# Editing a minibinder against a MaoC dehydratase-like protein

The target is a MaoC dehydratase-like protein from Nocardiaceae, possibly a single domain of it.

Target sequence: MTTSLAELSPDLAGRELPGDHTTVTEYESRIADHALLRPSDDRTQAHSLWFLVIALRGMGISVEELCTLAHKRPQDTLLFGTCEIEQRHPLEVGSTYRTTATITDTGRRTTRDGSVLDSVTVVVTVFDDTERDMGSVESVYLFKRGRE

Starting binder: MRIRARVDRPLTPREAIRRLREARARDGPDSEETIAYQVLILQHLFAGPRGDPGDDPSVRDLYRLLYS

Structure prediction before any mutation:
């Protein structure tokens, strides 16, 4: 039976995603530093916003696959909500980091205009090659449900 | 250290770079608005295949604008 609105699967919260390994390459680090107007830098340490890049790549699934898990329909709109980074240690250029990723929460609310807004919260945790916890990123992905 | 950002879309790469420069000059490198534009620029640069900006024309345009 098809409902008039997409519905999140009840088992999404708590679901572990595959995770991944991400290397902070010197090439991409130079691009990022330039883009971020990094004025004077320790060329051995990556910009702190590399946690965001690692989290974007470190779920082990694509944004399209995340949309599929959230049952996004063509009339629905993906919106990026908040992103919170907790850095515990600096990241090093040239290093490879292992990530774990979990959907930690889901939700549904109705906006002021009567639209349904679904949320999927993903936490990516970043580990170095000695399994030290380098930090984590909490990202809230929003799905504004469109009308049939 | 905690960084919080809200991501707004869409902006062209040129407009995002311009707004980053303005926000940084006005509010400093650690302001919420500066960080939000930095996040937006990184999403433009790294939205493509893993670790490879490759042949994506919109990523190449942003890279070219940043180095021109």
């Amino acid at each position: 039976m098809t409902t008039s609105l997409a519905e999140l699967s009840p088992d999404l919260a708590g679901r572990e995603l595959p995770g991944d390994h991400t290397t902070v390459t010197e090439y991409e680090s130079r691009i990022a530093d330039h883009a971020l107007l990094r004025p004077s830098d320790d060329r051995t340490q990556a910009h702190s916003l590399w946690f965001l890049v690692i989290a974007l790549r470190g779920m082990g699934i694509s944004v399209e696959e995340l949309c599929t898990l959230a049952h996004k329909r063509p009339q629905d709109t993906l919106l990026f909500g908040t992103c919170e980074i907790e850095q515990r240690h600096p990241l090093e250029v040239g290093s490879t980091y292992r990530t774990t990723a979990t959907i930690t929460d889901t939700g549904r609310r109705t906006t002021r205009d009567g639209s349904v807004l679904d949320s999927v919260t993903v936490v990516v945790t970043v580990f170095d090659d000695t399994e030290r916890d380098m930090g984590s990123v909490e990202s809230v992905y929003l799905f504004k449900r469109g009308r049939e | 250290m905690r960084i919080r950002a809200r991501v707004d879309r869409p902006l062209t790469p040129r407009e995002a770079i311009r707004r980053l420069r303005e926000a940084r000059a006005r509010d400093g490198p650690d302001s919420e608005e500066t960080i939000a534009y930095q996040v937006l620029i990184l999403q433009h640069l790294f939205a493509g295949p893993r670790g490879d900006p490759g042949d994506d024309p919109s990523v190449r345009d942003l890279y070219r604008l940043l180095y021109s």

Every structure and binding effect described here is computed, and none has been measured.

## Variant 1: R21Y, Q38E, F46Y

What do R21Y in helix 1 and Q38E and F46Y in helix 2 do to the starting binder, our first template?

Prediction: Computed binding stays about level, so the template is kept. Position 21 only grazes the target's L37 with either side chain. E38 trades a hydrogen bond to the backbone of target L36 for a salt bridge with the target's R38. Y46 keeps target V53 and R57, leaves E28 and A32, and reaches L56. These exchanges may offset one another.

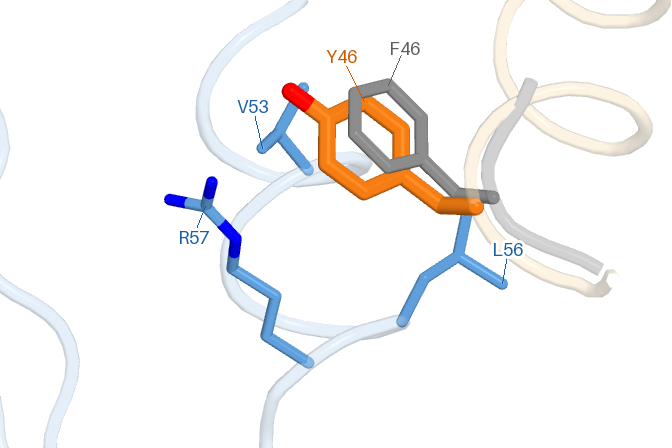
F46Y near target V53, L56 and R57, old binder overlaid on the new pose; close-ups show old side chains gray, new ones orange and target residues blue. In every panel, a dashed line is a polar contact in that particular model; the description keeps to bonds found in a majority of the models.

## Variant 2: R6F, L42R

How does the binder fare with R6F in its strand and L42R in helix 2?

Prediction: It is far less likely to bind, by the model, and cannot be placed reliably. R6 hardly met the target, whereas L42 sat among the target's nonpolar A32, L36, L49, L52 and V53. Burying a charge there is the likelier cause, though the edits are not separated.

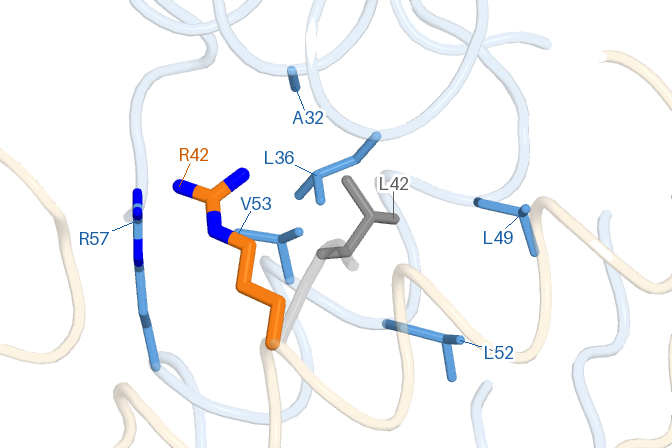
L42R with target A32, L36, L49, L52, V53 and R57.

## Variant 3: L42Q, L45N, L66M

What follows from L42Q and L45N in helix 2, plus L66M in helix 3?

Prediction: Computed binding goes down, and the pose is uncertain. L42 filled the nonpolar pocket, L45 lay against target I31, and L66 against target H34 and A35. Methionine remains hydrophobic, but the two amides need hydrogen-bond partners that this greasy surface probably cannot supply.

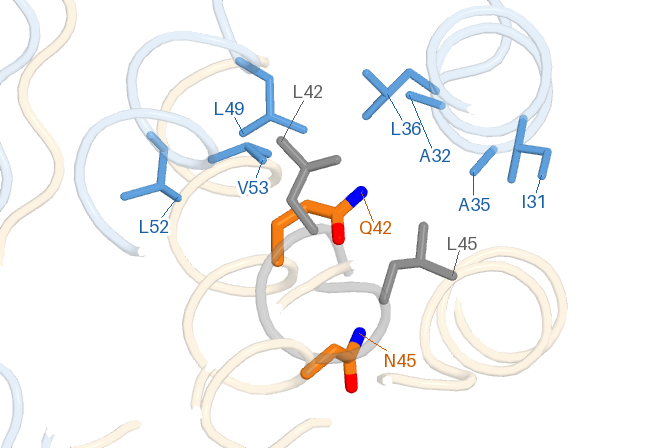
L42Q and L45N with target I31, A32, A35, L36, L49, L52 and V53.

## Variant 4: Y67R

What is the effect of Y67R, near the end of helix 3?

Prediction: There is no clear change in computed binding, and the template stays. Y67 rested on the target's H34, while R67 finds no lasting partner. The ring's contact seems to contribute little.

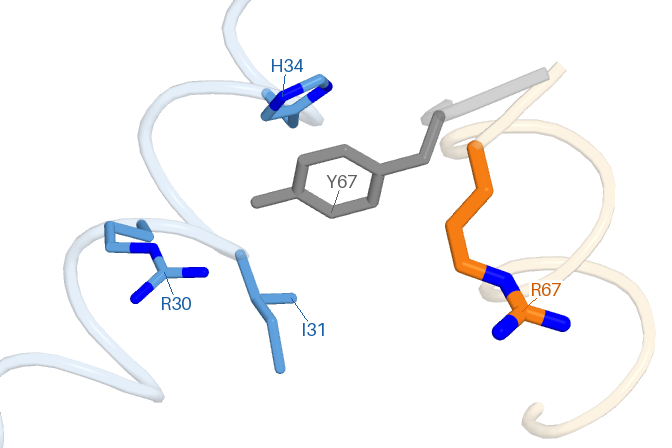
Y67R with target R30, I31 and H34.

## Variant 5: F46M

What happens with F46M alone in helix 2?

Prediction: This is a predicted loss, with no dependable pose. F46 spanned the target's E28, A32, V53 and R57. Methionine is also nonpolar, but slimmer and more flexible. Since tyrosine was tolerated in variant 1, the site may prefer a broad, rigid ring.

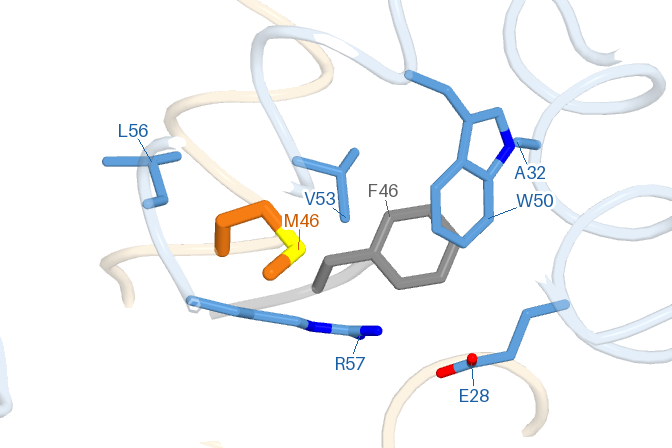
F46M with target E28, A32, W50, V53, L56 and R57.

## Variant 6: D8E

How does D8E, in the loop after the binder's strand, affect the design?

Prediction: Computed binding goes up, and this becomes the template. D8 had no stable partner. E8 forms a salt bridge with the target's R109 and lies against its L142. The charge is unchanged, so the extra methylene presumably supplies the reach.

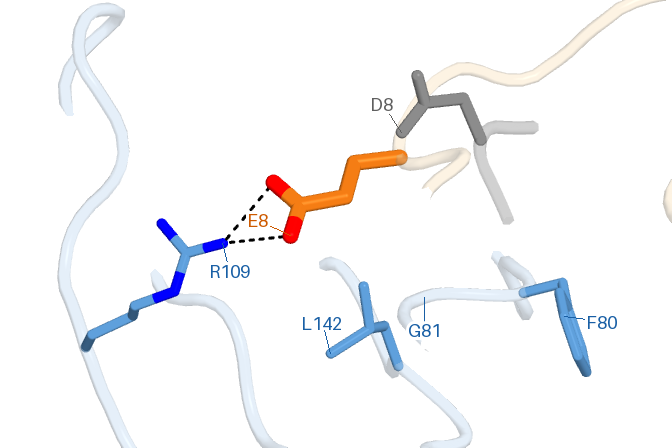
D8E near target F80, G81, R109 and L142, old binder overlaid on the new pose.

## Variant 7: E8K, L42F, D52E

What comes of combining the loop edits E8K and D52E with L42F in helix 2?

Prediction: The predicted loss is large. K8 loses target R109 and L142, as might be expected of a positive charge near arginine. F42 stays in the pocket but exchanges target L52 for W50, and binder Q38 loses its hydrogen bond to target L36. E52 merely brushes target R57, where D52 had no regular contact. Charge reversal, pocket crowding or both could be responsible.

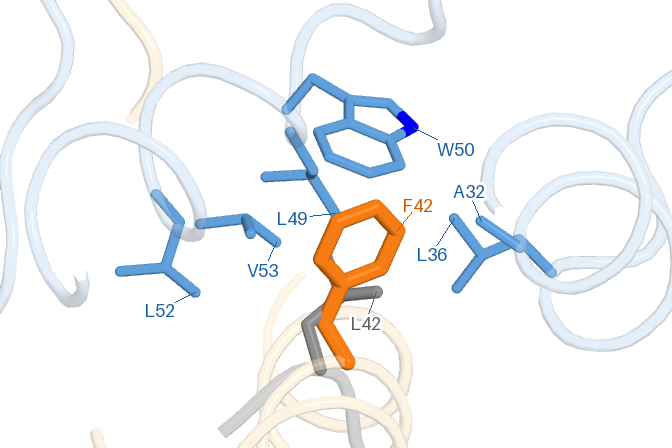
L42F with target A32, L36, L49, W50, L52 and V53.

## Variant 8: P10E

What does P10E do in the loop leading to helix 1?

Prediction: The binder is more likely to bind, by the model, and P10E joins the template. Both side chains lie against the target's L79. Nearby, binder E8 gains a backbone hydrogen bond with target G81 while losing its salt bridge to R109. Removing proline's constraint may let the loop settle along the target's strand.

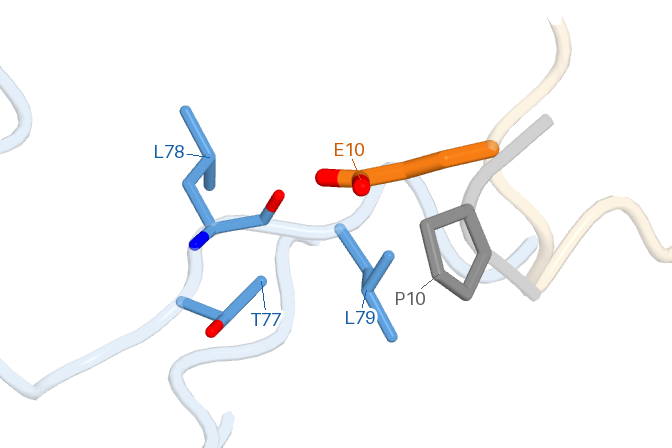
P10E with target T77, L78 and L79.

## Variant 9: L42N, L45A

Where do L42N and L45A, both in helix 2, leave the design?

Prediction: Computed binding falls steeply, and no trustworthy pose emerges. The template's L42 contacts target L36, L49, L52 and V53, and its L45 covers target I31. A short polar asparagine and a small alanine would probably leave this hydrophobic surface poorly filled.

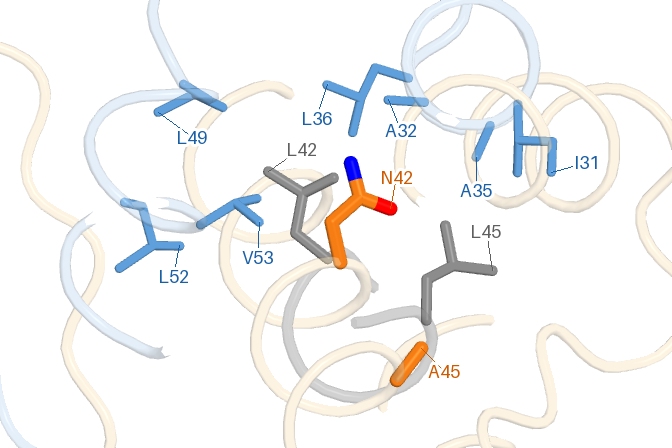
L42N and L45A overlaid on the earlier pose, with target I31, A32, A35, L36, L49, L52 and V53.

## Variant 10: R2K, I3A, F46L

How do the strand edits R2K and I3A play out alongside F46L?

Prediction: Together they bring a large predicted loss. K2 lacks R2's salt bridges to target E84 and E86. A3 pairs its backbone with target C83, where I3 paired with I85, and binder M1 lets go of target Q87, suggesting that the strand has slipped. L46 keeps much of the ring's surroundings but loses target A32. The cost cannot be assigned to one edit.

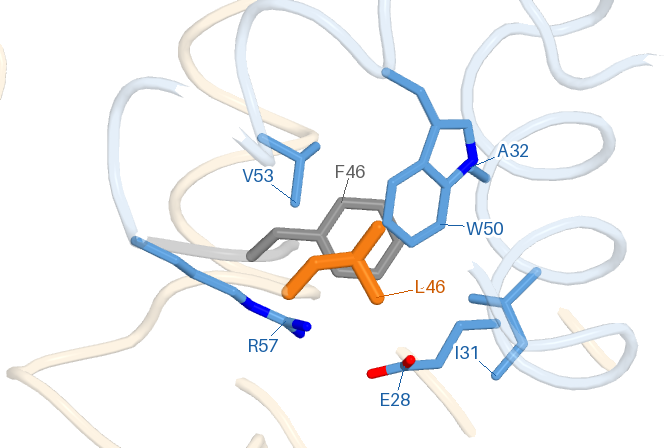
F46L with target E28, I31, A32, W50, V53 and R57.

## Variant 11: M1R, Q38A, L66G

What results from M1R in the strand, Q38A in helix 2 and L66G in helix 3?

Prediction: The trio gives a predicted gain and is carried forward. R1 keeps the backbone pairing with target Q87. A38 still touches target L36 but gives up the hydrogen bond to it, and G66 only skims the region around target H34 that L66 covered. Binder L20 and I41 now meet target L36, and binder I35 meets L49. Smaller side chains may let the helices reseat, but no edit is tested alone.

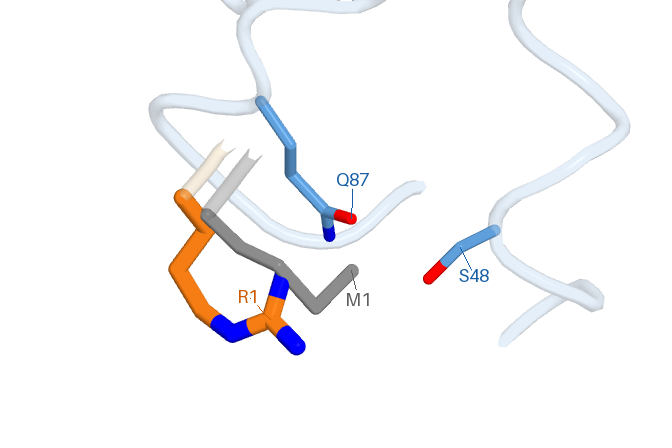
M1R with target S48 and Q87.

## Variant 12: R1M, F46R, G51R

What if R1M is combined with F46R and, in the loop after helix 2, G51R?

Prediction: The binder becomes much less likely to bind, by the model. R46 forms a salt bridge with target D20, but abandons the ring's contacts with target E28, I31, A32, W50 and V53 and sits near the like-charged R57. R51 loses glycine's backbone hydrogen bond to target E28, and M1 pairs with target I85 instead of Q87. Lost packing at 46 is a plausible contributor.

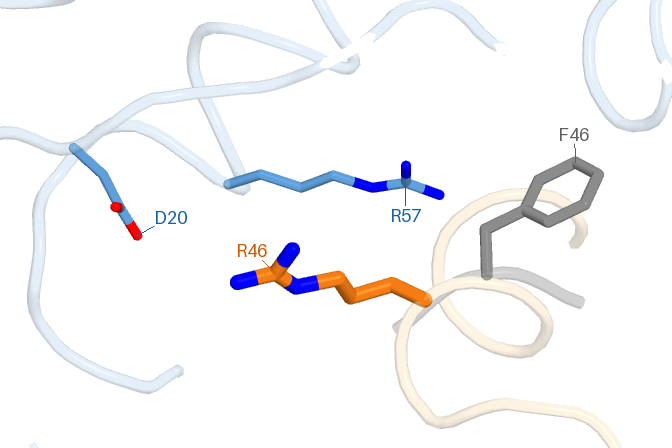
F46R near target D20 and R57, old binder overlaid on the new pose.

## Variant 13: L20K

How does the design respond to L20K in helix 1?

Prediction: Computed binding drops sharply. K20 still touches the target's L36 and even hydrogen-bonds to its backbone, but binder R24 loses target L37 and binder I35 loses target L49. A charge beside this nonpolar patch seems to unsettle the neighboring packing by more than the new bond repays.

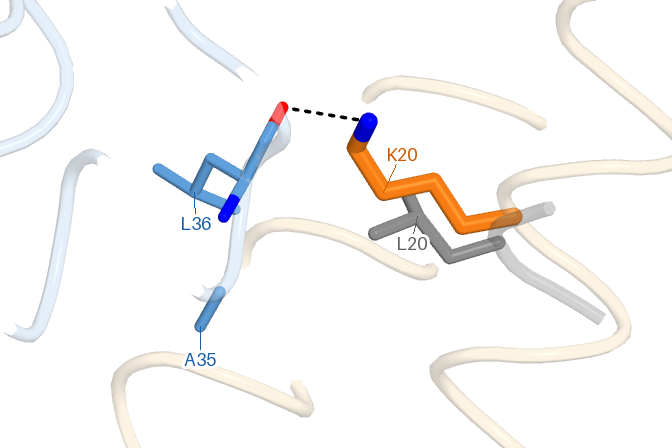
L20K with target A35 and L36.

## Variant 14: Q43F, Y67L

What do Q43F in helix 2 and Y67L in helix 3 bring?

Prediction: Computed binding rises, and both edits enter the template. Q43 touched the target's F80, whereas F43 also reaches L56 and L78, a nonpolar cluster well suited to a ring. L67 rests on target Y27, as Y67 did in the previous template, and binder E8 regains target R109. F43 is the likelier source of the gain, though it is not isolated.

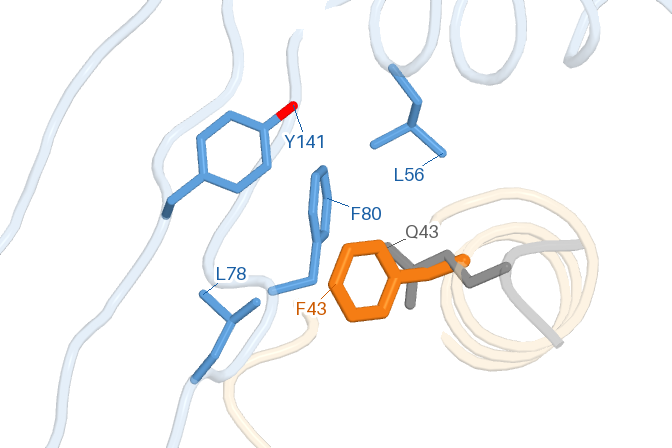
Q43F with target L56, L78, F80 and Y141.

## Variant 15: V39M, I41V

What is the outcome of V39M and I41V in helix 2?

Prediction: Computed binding is essentially unchanged, so neither is adopted. M39 keeps valine's contacts with target L49, L52 and C83 but loses F80. The shorter V41 leaves target L36 and just grazes A35. These positions appear to allow some variation among nonpolar side chains.

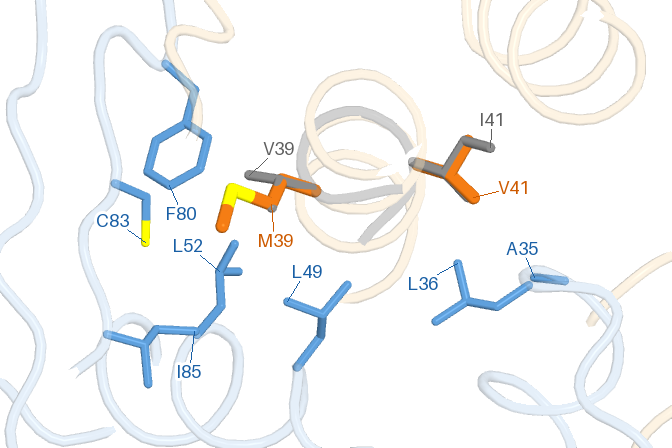
V39M and I41V with target A35, L36, L49, L52, F80, C83 and I85.

## Variant 16: R24H, V39M, Y63W

How does V39M fare with R24H in helix 1 and Y63W in helix 3?

Prediction: This combination is less likely to bind, by the model. H24 still touches target L37 but lacks arginine's hydrogen bond to its backbone. M39 again loses target F80. W63 stays against target Y27 and I31 but drops a backbone hydrogen bond to Y27. Because V39M was tolerated in variant 15, the other edits are more suspect.

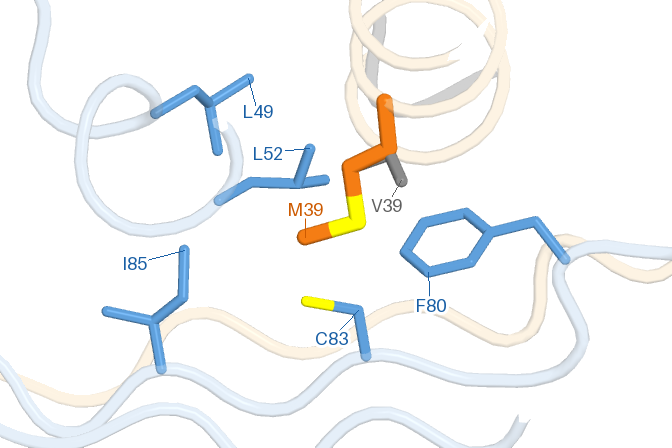
V39M with target L49, L52, F80, C83 and I85.

## Variant 17: R2A

What does R2A alone do to the binder's strand?

Prediction: The result is a predicted loss. R2 lay along the target's E84 and formed salt bridges with E84 and E86, while A2 makes only glancing contact with I85 and E86. This acidic stretch apparently rewards a long, positive side chain.

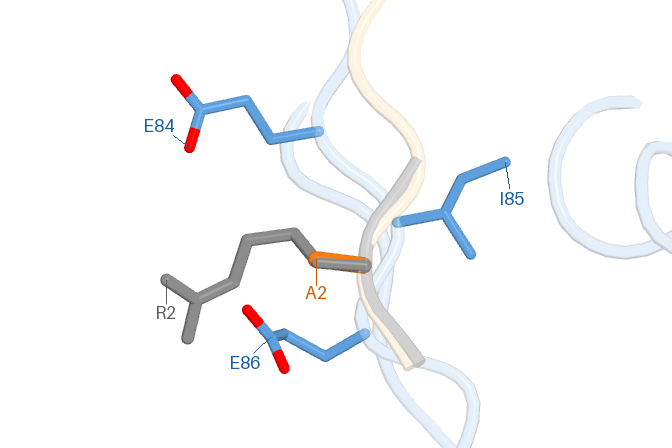
R2A with target E84, I85 and E86.

## Variant 18: Y63W

What happens when Y63W is the only edit?

Prediction: Computed binding declines. W63 keeps tyrosine's contacts with target Y27 and I31, this time including the backbone hydrogen bond. Binder F46 loses target I31, as it did in variant 16. The larger ring may disturb its neighbor, though the contacts offer only that small clue.

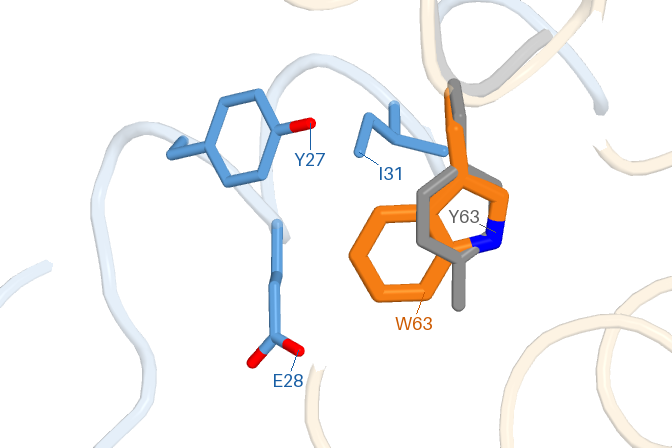
Y63W with target Y27, E28 and I31.

## Variant 19: E10Y, R50I, L62K

What follows from the loop edits E10Y and R50I, with L62K in helix 3?

Prediction: The design is less likely to bind, by the model, and its pose moves. I50 leaves the like-charged target R57 for the nonpolar V63, L78 and F80, which looks favorable in itself. However, Y10 keeps little contact with target L79, K62 loses leucine's hold on target A35, and binder E8 and V39 lose partners. These costs may outweigh the new packing.

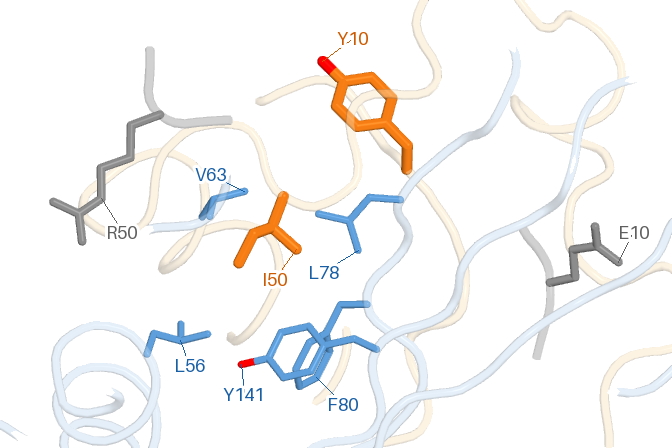
R50I and E10Y near target L56, V63, L78, F80 and Y141, old binder overlaid on the new pose.

## The final design

Variant 14 is the best overall, carrying M1R, D8E, P10E, Q38A, Q43F, L66G and Y67L. By the model, it is far more likely to bind than the starting design, and its interface is predicted with confidence.

Final binder: RRIRARVERELTPREAIRRLREARARDGPDSEETIAYAVLILFHLFAGPRGDPGDDPSVRDLYRLGLS

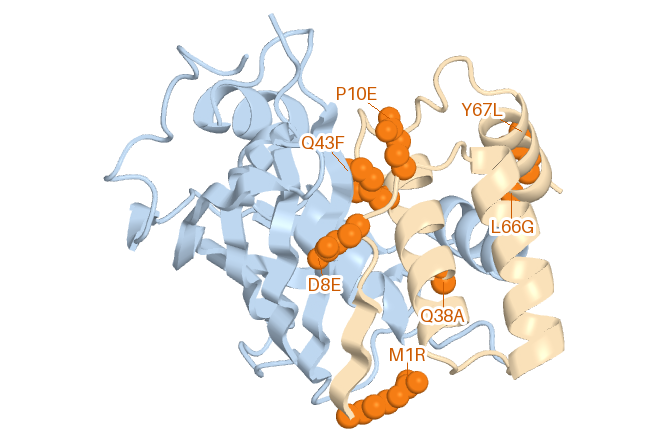
The final complex, with the target pale blue, the binder pale orange and side chains changed from the start as orange spheres.

## What this target wants from a binder

The predictions favor a hydrophobic face on binder helix 2. Leucine at 42 fills the pocket of target A32, L36, L49, L52 and V53, and every replacement came in a losing variant, though always with other edits. An aromatic ring suits 46, beside target V53 and R57. Phenylalanine at 43 covers target L56, L78 and F80, supported by nonpolar residues at 39, 41 and 45.

They also favor a binder strand paired with the target's backbone from G81 to Q87, with arginine at 2 facing target E84 and E86. In the following loop, glutamate is preferred to aspartate at 8, near target R109 and L142, and to proline at 10. On the flanking helices, leucine suits 20 and tyrosine suits 63, while 38 and 66 can be small and 67 is permissive.

The computed results argue against charged or polar side chains at 42, lysine at 20, methionine at 46, alanine at 2 and tryptophan at 63. A new hydrogen bond or salt bridge is not predicted to help much when it comes at the cost of hydrophobic packing.